# Designing an antibody Fv against a NadR/Ttd14 AAA domain-containing protein

The target is a NadR/Ttd14 AAA domain-containing protein from Chloroflexota.

Target sequence, possibly a single domain: MRVVLVGICGSGKTALARRLGRLGYEVRECGQEHSEVPHMWQVISRPDILIYLDASEPVVERRGQRHYVKRHVETQRRRLAHARAHCDLYIMTDDLTESEVLELALKFLSHYVPQKTLHLTDNP

Starting Fv, numbered sequentially along each chain: VH: QVQLVETGGGLVQPGGSLRLSCEASEISSGPLRMTWVRQAPGKGLEWVSLIGFIGETDLSDSLKGRFTVSRDNSKNTMNLEMNSLRAGDTAVYYCARREDPTLTPLAVWGQGTTVTVSS VL: AIQLTQSPSSLSASVGDRVTITCQATHDIGDSLNWYQQKPGKAPKLLIYDANKLYTGVPSRFSGSGFGTTFTFTISSLQPEDIATYFCHQNYALPSIFGPGTKVEIK

Co-folded model of the target and the binder:
């Protein structure tokens, strides 16, 4: 089961990926916020589960990146619009610690039932 | 096979309130996102709201302030609280969701519940 | 927000005819366009997803094509049970809206 994380810079993708990885999940970050190909996350990363992490512009600034001069939260959100519409879990991290974000992700993953009904009737 | 069942529709006067519920059939459907879609008589389908597993919501801008969506995962239900109802809210309300966590759009639909707002 | 149009708004055709419906989006939505069938008094049913993929159990006479802003839905040989309204639906971005629908009738 492949878990893919998308979200704007400063939303906490790297921290969550590392913590899920230590728990044994196959987790990948996808740099969708830097791509003008709207569905890059889908074609390149091929997730079973897509988790979208979000943060408001003031929170991103407070999380400490003085050197994000060319960074535009609005532009990144536009590049992420397809992922936002398709994600399985959306987490607004503004008021959450890294541990709380992990707890929500784990709660989601623990209830996951990845059953796709396949009508395989070719039993010769 | 998962089935969705909407309840709570009925006749209500303008300004009134109703609470709709959508329950997934007896099989746990996991943490899938759920959607309300409505259809006024003789009209097309109108997206109303989306709610995810942890209560994250998106709601049609025109309905903000009057409608609230919520979810009870222990009962596999989604609710739509409708307040300050108007004649324009008269519709069949469907709940819908993905069959599968990825890639499949709204493949599972309830039969709908009818809300009639009339004096 | 992304808007969808459909043409025609209605059509009448004979059994066995090829029927074509067009959906247009105001923005490039890639392949994130789906097609639904709704029969009178019934909930919508998914027919085609991701522009051209046939949903499980849907007859092969239904097909879809397109990418970007223009999409086509085709019934290769119209059957009596295909009398319905057909909706396109975009799930490229929220809000995920439906097109206005195309009513298909038998002559």
């Amino acid at each position: 089961m492949r878990v893919v994380l998308v979200g704007i810079c400063g939303s906490g993708k790297t921290a969550l990926a590392r913590r899920l990885g230590r728990l044994g999940y196959e987790v990948r970050e996808c740099g969708q916020e830097h791509s003008e190909v709207p569905h890059m996350w889908q074609v390149i990363s091929r997730p079973d589960i897509l988790i979208y992490l979000d943060a408001s512009e003031p929170v991103v600034e407070r999380r400490g990146q003085r050197h994000y001069v060319k960074r535009h939260v609005e532009t990144q959100r536009r590049r992420l619009a397809h992922a936002r519409a398709h994600c399985d879990l959306y987490i607004m991290t503004d008021d959450l610690t890294e541990s709380e974000v992990l707890e929500l992700a784990l709660k989601f993953l623990s209830h996951y039932v990845p059953q796709k009904t396949l009508h395989l009737t070719d039993n010769p | 096979q998962v089935q969705l069942v909407e309840t709570g529709g009925g006749l209500v006067q303008p300004g009134g309130s109703l609470r709709l519920s959508c329950e997934a059939s007896e099989i746990s459907s996991g943490p899938l996102r759920m959607t309300w879609v409505r259809q006024a008589p003789g009209k097309g389908l109108e997206w109303v709201s989306l709610i995810g597993f942890i209560g994250e919501t998106d709601l049609s801008d025109s309905l903000k302030g009057r409608f609230t969506v919520s979810r009870d995962n222990s009962k596999n239900t989604m609710n739509l609280e409708m307040n300050s109802l108007r004649a324009g809210d008269t519709a069949v309300y469907y709940c819908a969701r993905r069959e599968d966590p990825t890639l499949t759009p709204l493949a599972v639909w309830g039969q709908g519940t009818t809300v009639t707002v009339s004096s | 927000a992304i808007q969808l149009t459909q043409s025609p708004s209605s059509l009448s055709a004979s059994v066995g005819d090829r029927v074509t419906i067009t959906c247009q989006a105001t923005h490039d939505i890639g392949d994130s366009l789906n097609w639904y069938q709704q029969k009178p008094g019934k909930a919508p049913k998914l027919l085609i997803y991701d522009a051209n993929k046939l949903y499980t159990g849907v007859p092969s006479r239904f097909s879809g094509s397109g990418f970007g802003t223009t999409f086509t839905f085709t019934i290769s040989s119209l059957q009596p049970e295909d009398i319905a309204t057909y909706f396109c639906h975009q799930n490229y971005a929220l809000p995920s809206i439906f097109g206005p629908g195309t009513k298909v009738e038998i002559k």

All structures and binding effects described here are inferred by computation, not observed in experiments.

## Trial 1

Problem: What does VH E56->V, in CDR-H2, do to the starting baseline?

Solution: It is predicted to diminish binding greatly. The glutamate rests against target Y90 and hydrogen-bonds to its backbone, while the valine variant cannot be placed reliably. Valine's side chain cannot form that bond, which may explain the loss.

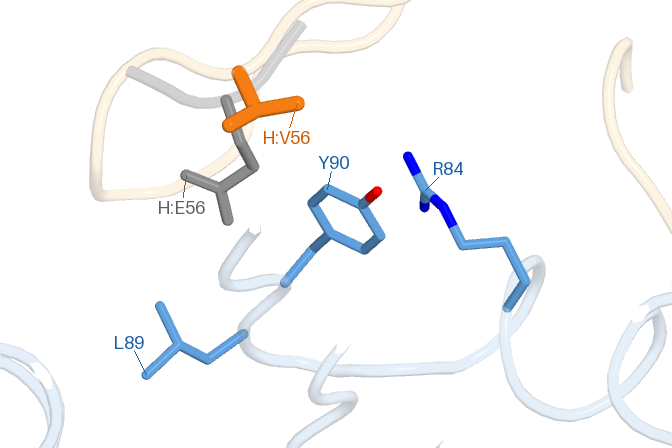
VH E56->V near target R84, L89 and Y90, with the old side chain gray, the new one orange and target residues blue. In every panel, a dashed line is a polar contact in that particular model; the text counts only contacts that most of the models share.

## Trial 2

Problem: How does VH E56->V / VL T56->Q / VL A93->I fare?

Solution: The result is a predicted loss. VH V56 touches target Y90 without the backbone bond, and VL S32 loses its hydrogen bond to target H82. In CDR-L3, VL I93 presses on target A81, which alanine only grazes. VL position 56 makes no lasting contact either way. The setback is milder than with VH E56->V alone, but neither VL replacement can be credited individually.

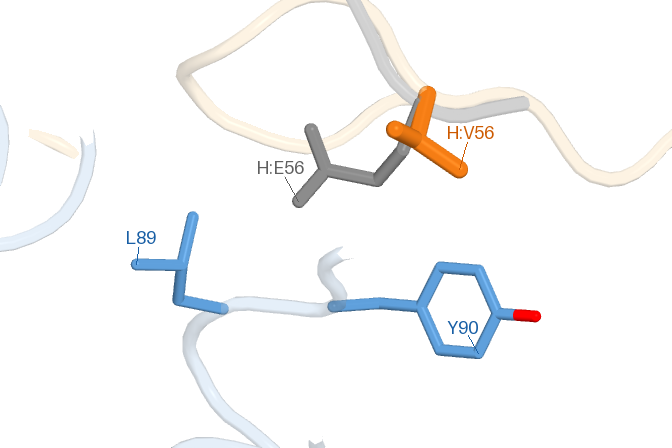
VH E56->V beside target L89 and Y90.

## Trial 3

Problem: What follows from VL N91->T in CDR-L3?

Solution: This replacement is predicted to diminish binding. Both residues hydrogen-bond to target H86 through their own backbone, so the contacts leave the difference unexplained.

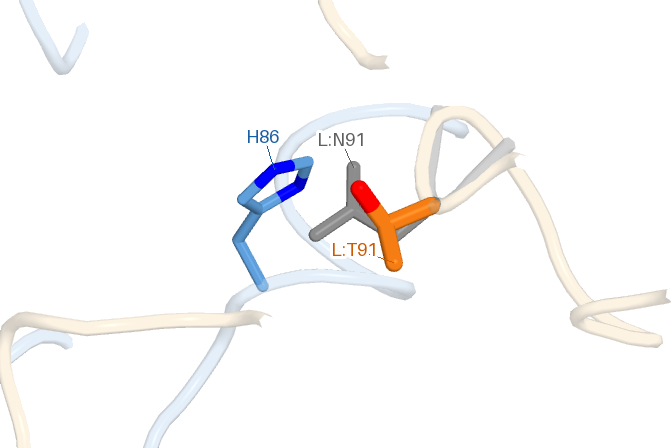
VL N91->T beside target H86.

## Trial 4

Problem: What is the effect of VL Y92->V, also in CDR-L3?

Solution: A large predicted loss follows. Tyrosine lies against target P38 and H82, whereas no dependable binding arrangement emerges with valine. A short, branched side chain probably cannot cover the proline and histidine rings as an aromatic face does.

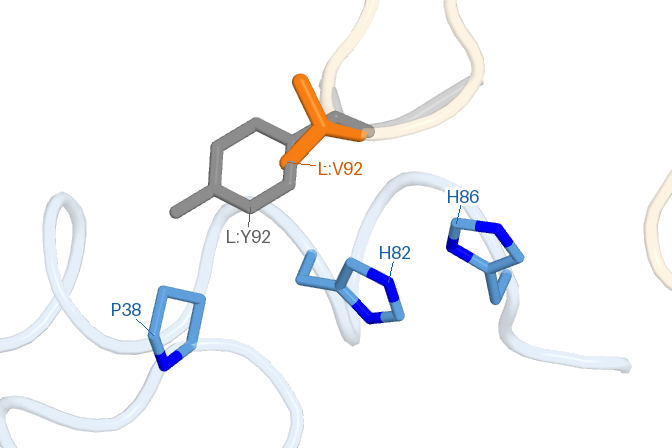
VL Y92->V with target P38, H82 and H86.

## Trial 5

Problem: What about VL Y92->F at the same position?

Solution: It is predicted to boost binding greatly and becomes the baseline. Phenylalanine keeps tyrosine's contacts with target P38 and H82, so the contacts alone do not explain the gain. The site may suit an aromatic ring while offering the hydroxyl too little to make up for leaving water.

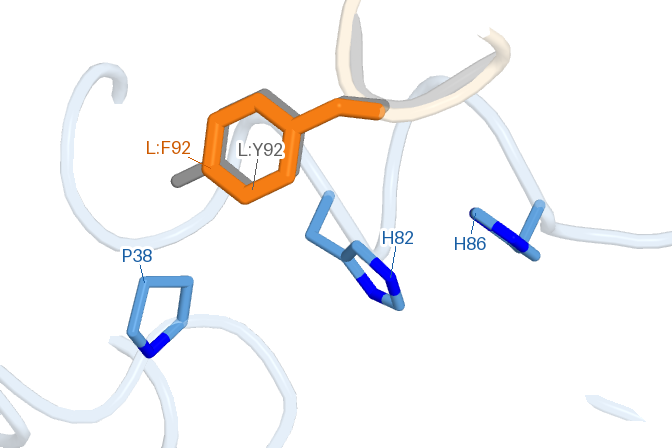
VL Y92->F with target P38, H82 and H86.

## Trial 6

Problem: How does the baseline respond to VH P31->W in CDR-H1?

Solution: The outcome is a predicted loss. Tryptophan retains proline's contacts with target F108, H111 and Y112 and also reaches target D88, but VH P101 loses contact with target Y112. The bulky ring may crowd the neighboring loop, or CDR-H1 may need proline's rigidity.

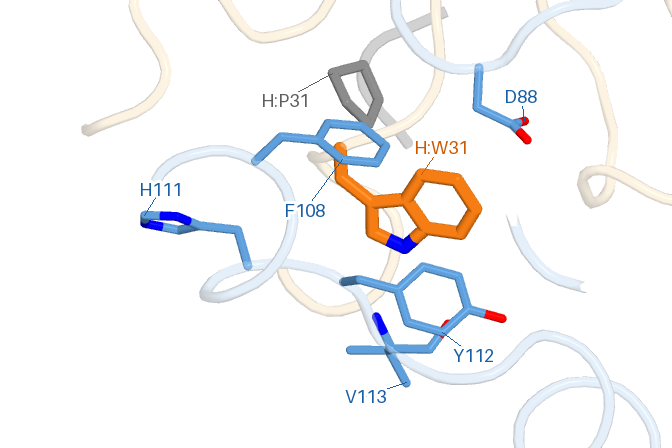
VH P31->W among target D88, F108, H111 and Y112.

## Trial 7

Problem: What comes of VH P31->M / VL F92->I / VL A93->I?

Solution: Together they are predicted to diminish binding sharply. In the baseline, VH P31 meets target F108, H111 and Y112, VL F92 meets target P38 and H82, and VL A93 brushes target A81 and A85. The variant has no trustworthy placement. Removing the ring at VL position 92 is a plausible cause, as in trial 4, though it is not isolated here.

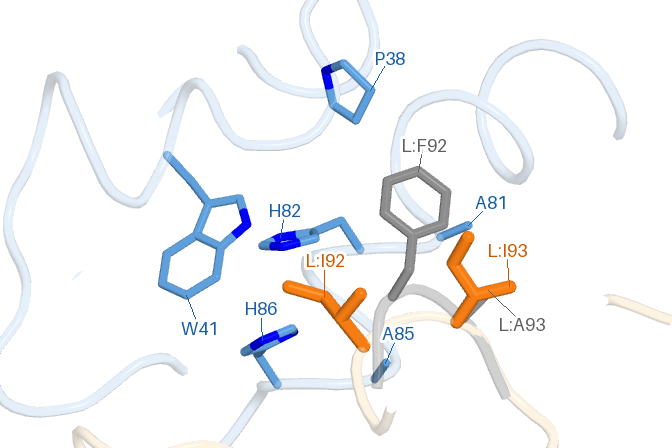
VL F92->I / VL A93->I, overlaid on the earlier design's pose, near target P38, A81, H82 and A85.

## Trial 8

Problem: What happens with VH E99->R / VH L103->G / VL G30->Y?

Solution: The combination gives a predicted gain and is carried forward as the baseline. In CDR-L1, VL Y30 reaches target P38, where glycine has no stable contact. Neither CDR-H3 position engages the target steadily, before or after.

Nearby, however, VH T102 gains a hydrogen bond to the target D48 backbone and contact with target L50. VH F53 also picks up target L89, while VH T104 leaves target H86. Added aromatic packing and a reshaped CDR-H3 could both contribute, but their effects cannot be separated.

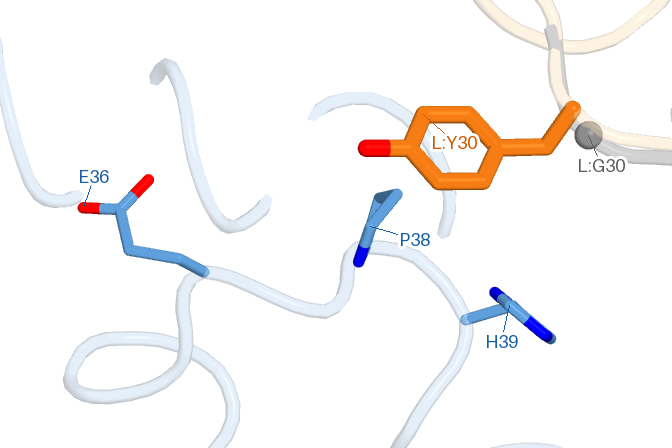
VL G30->Y near target E36, P38 and H39.

## Trial 9

Problem: How does VH I54->V / VH D100->N / VH P101->R compare with the baseline?

Solution: It is predicted to diminish binding. VH position 54 keeps target L104 but trades target I91 for L89, and VH N100 skims target L120 where aspartate has no steady partner. VH R101 keeps proline's contact with target Y112 and bonds to the target D48 backbone, but gives up target I49.

VH T102 also loses target I49 and its bond to the target P47 backbone, and VH R98 stops leaning on target H86. Removing the proline may unsettle CDR-H3, although the other replacements could share responsibility.

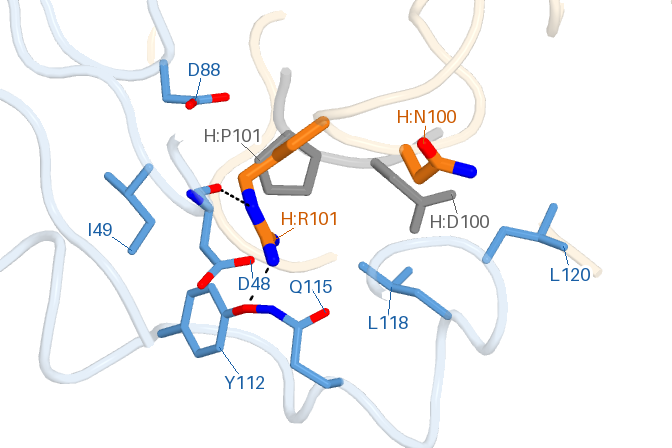
VH D100->N / VH P101->R near target D48, I49, Y112 and L120.

## Trial 10

Problem: What does VH L32->I / VH F53->R / VH I54->V do across CDR-H1 and CDR-H2?

Solution: It brings a large predicted loss. In the baseline, VH L32 touches target Y112, VH F53 nestles among target L89, K107, F108 and H111, and VH I54 meets target I91 and L104. The variant's position is too uncertain to assign contacts. Arginine seems ill suited to a largely hydrophobic patch beside a lysine, but it is not tested alone.

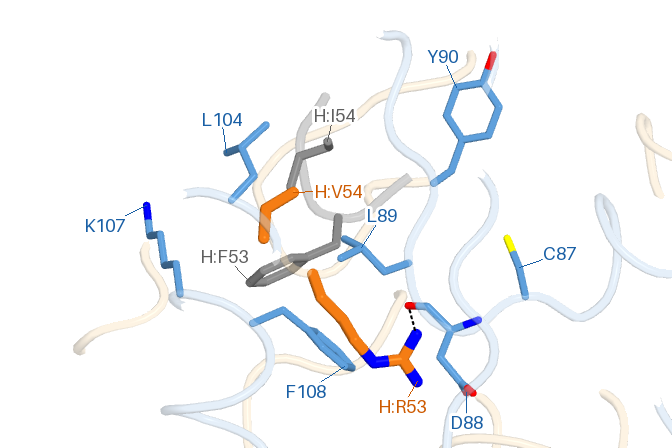
VH F53->R / VH I54->V with target L89, L104, K107 and F108.

## Trial 11

Problem: Where does VH S29->N / VH E56->K / VH R98->K lead?

Solution: This set is predicted to diminish binding greatly. VH position 29 loses its backbone bond to target Y112. VH K56 still touches target Y90, but lacks glutamate's hydrogen bond and puts positive charge near target R84. VH K98 preserves the salt bridge to target D88, yet loses arginine's packing and hydrogen bond at target H86.

VH P101 also leaves target I49, and VH T102 loses its bonds to the target P47 and D48 backbone. Charge repulsion and missing hydrogen bonds probably act together.

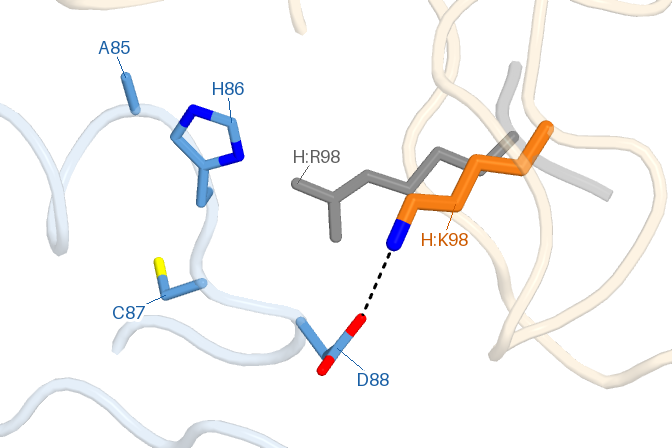
VH R98->K beside target A85, H86, C87 and D88.

## Trial 12

Problem: What results from VH P31->D / VH L32->V / VH R98->K?

Solution: The predicted loss is large. VH D31 touches and hydrogen-bonds to target H111 but lacks proline's contacts with target F108 and Y112. The shorter VH V32 also loses target Y112. VH K98 keeps the bonds to target H86 and D88 without arginine's packing, and the salt bridge from VH D58 to target R84 disappears. Poorer coverage of the target's aromatic patch is one likely contributor.

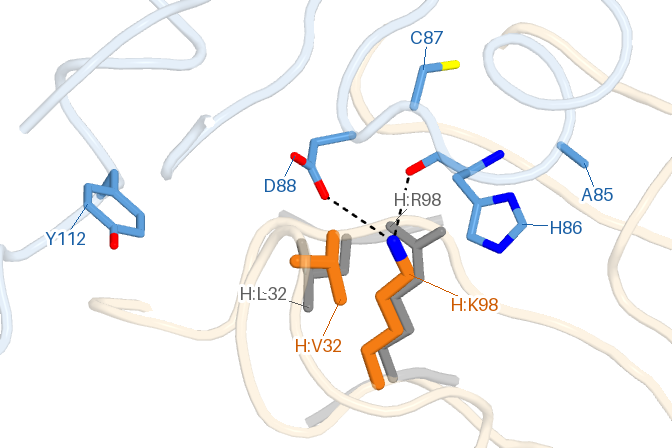
VH L32->V / VH R98->K near target H86, D88 and Y112.

## Trial 13

Problem: How does VH D58->E, in CDR-H2, fare?

Solution: Predicted binding is essentially unchanged, and the baseline stays. Either acid forms a salt bridge with target R84. That arginine is no longer close to the like-charged VH R33, but it also loses contact with VL L94, so the effects may cancel.

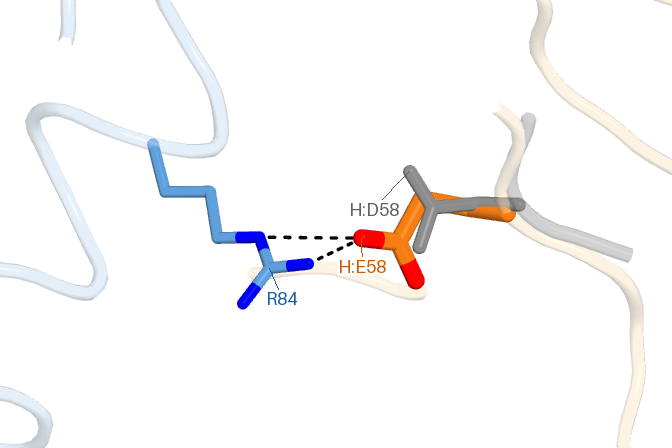
VH D58->E beside target R84.

## Trial 14

Problem: What is the effect of VH S29->G / VH P31->F / VH I54->V?

Solution: These replacements are predicted to diminish binding. VH G29 lacks serine's backbone bond to target Y112, and VH F31 meets the same target F108, H111 and Y112 as proline. VH V54 again swaps target I91 for L89 while keeping L104. Adding glycine and removing proline may loosen CDR-H1, though no single cause is established.

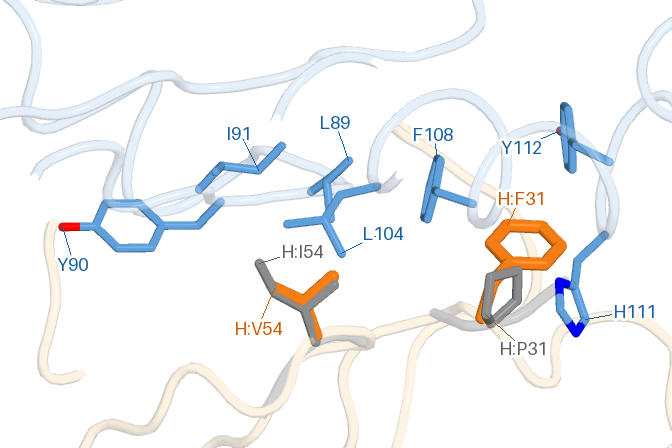
VH P31->F / VH I54->V among target L89, I91, L104, F108, H111 and Y112.

## The final design and what the target wants

The best design comes from trial 8. It carries VH E99->R / VH L103->G / VL G30->Y / VL Y92->F, with a large predicted gain over the start and a confidently modelled interface.

Final sequences: VH: QVQLVETGGGLVQPGGSLRLSCEASEISSGPLRMTWVRQAPGKGLEWVSLIGFIGETDLSDSLKGRFTVSRDNSKNTMNLEMNSLRAGDTAVYYCARRRDPTGTPLAVWGQGTTVTVSS VL: AIQLTQSPSSLSASVGDRVTITCQATHDIYDSLNWYQQKPGKAPKLLIYDANKLYTGVPSRFSGSGFGTTFTFTISSLQPEDIATYFCHQNFALPSIFGPGTKVEIK

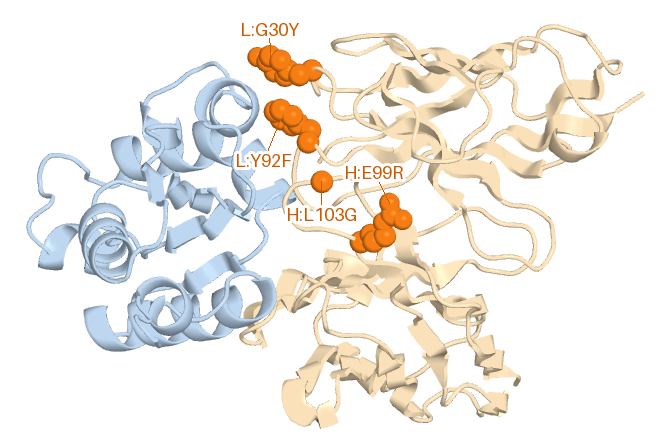
The whole final complex, with the target pale blue, the binder pale orange and side chains that differ from the start as orange spheres.

The predictions favor an aromatic ring at VL position 92 against target P38 and H82, with phenylalanine the best of those tried. VL Y30 extends this packing, though it is supported only together with VH R99 and G103. Around target L89, I91, L104, F108 and Y112, they favor keeping the nonpolar VH P31, L32, F53 and I54.

The exposed backbone and charges from target R84 to Y90 appear to need polar partners: VH R33 and R98, a glutamate at VH position 56, and either acid at VH position 58. VH P101 and T102 add packing and hydrogen bonds around target P47 to L50, and asparagine is preferred over threonine at VL position 91.

The predictions argue against branched aliphatic residues at VL position 92, replacing VH P31, or removing the carboxylate of VH E56. On evidence from combined replacements only, they also disfavor positive charge at VH positions 53, 56 and 101, valine at VH position 54, and lysine in place of VH R98.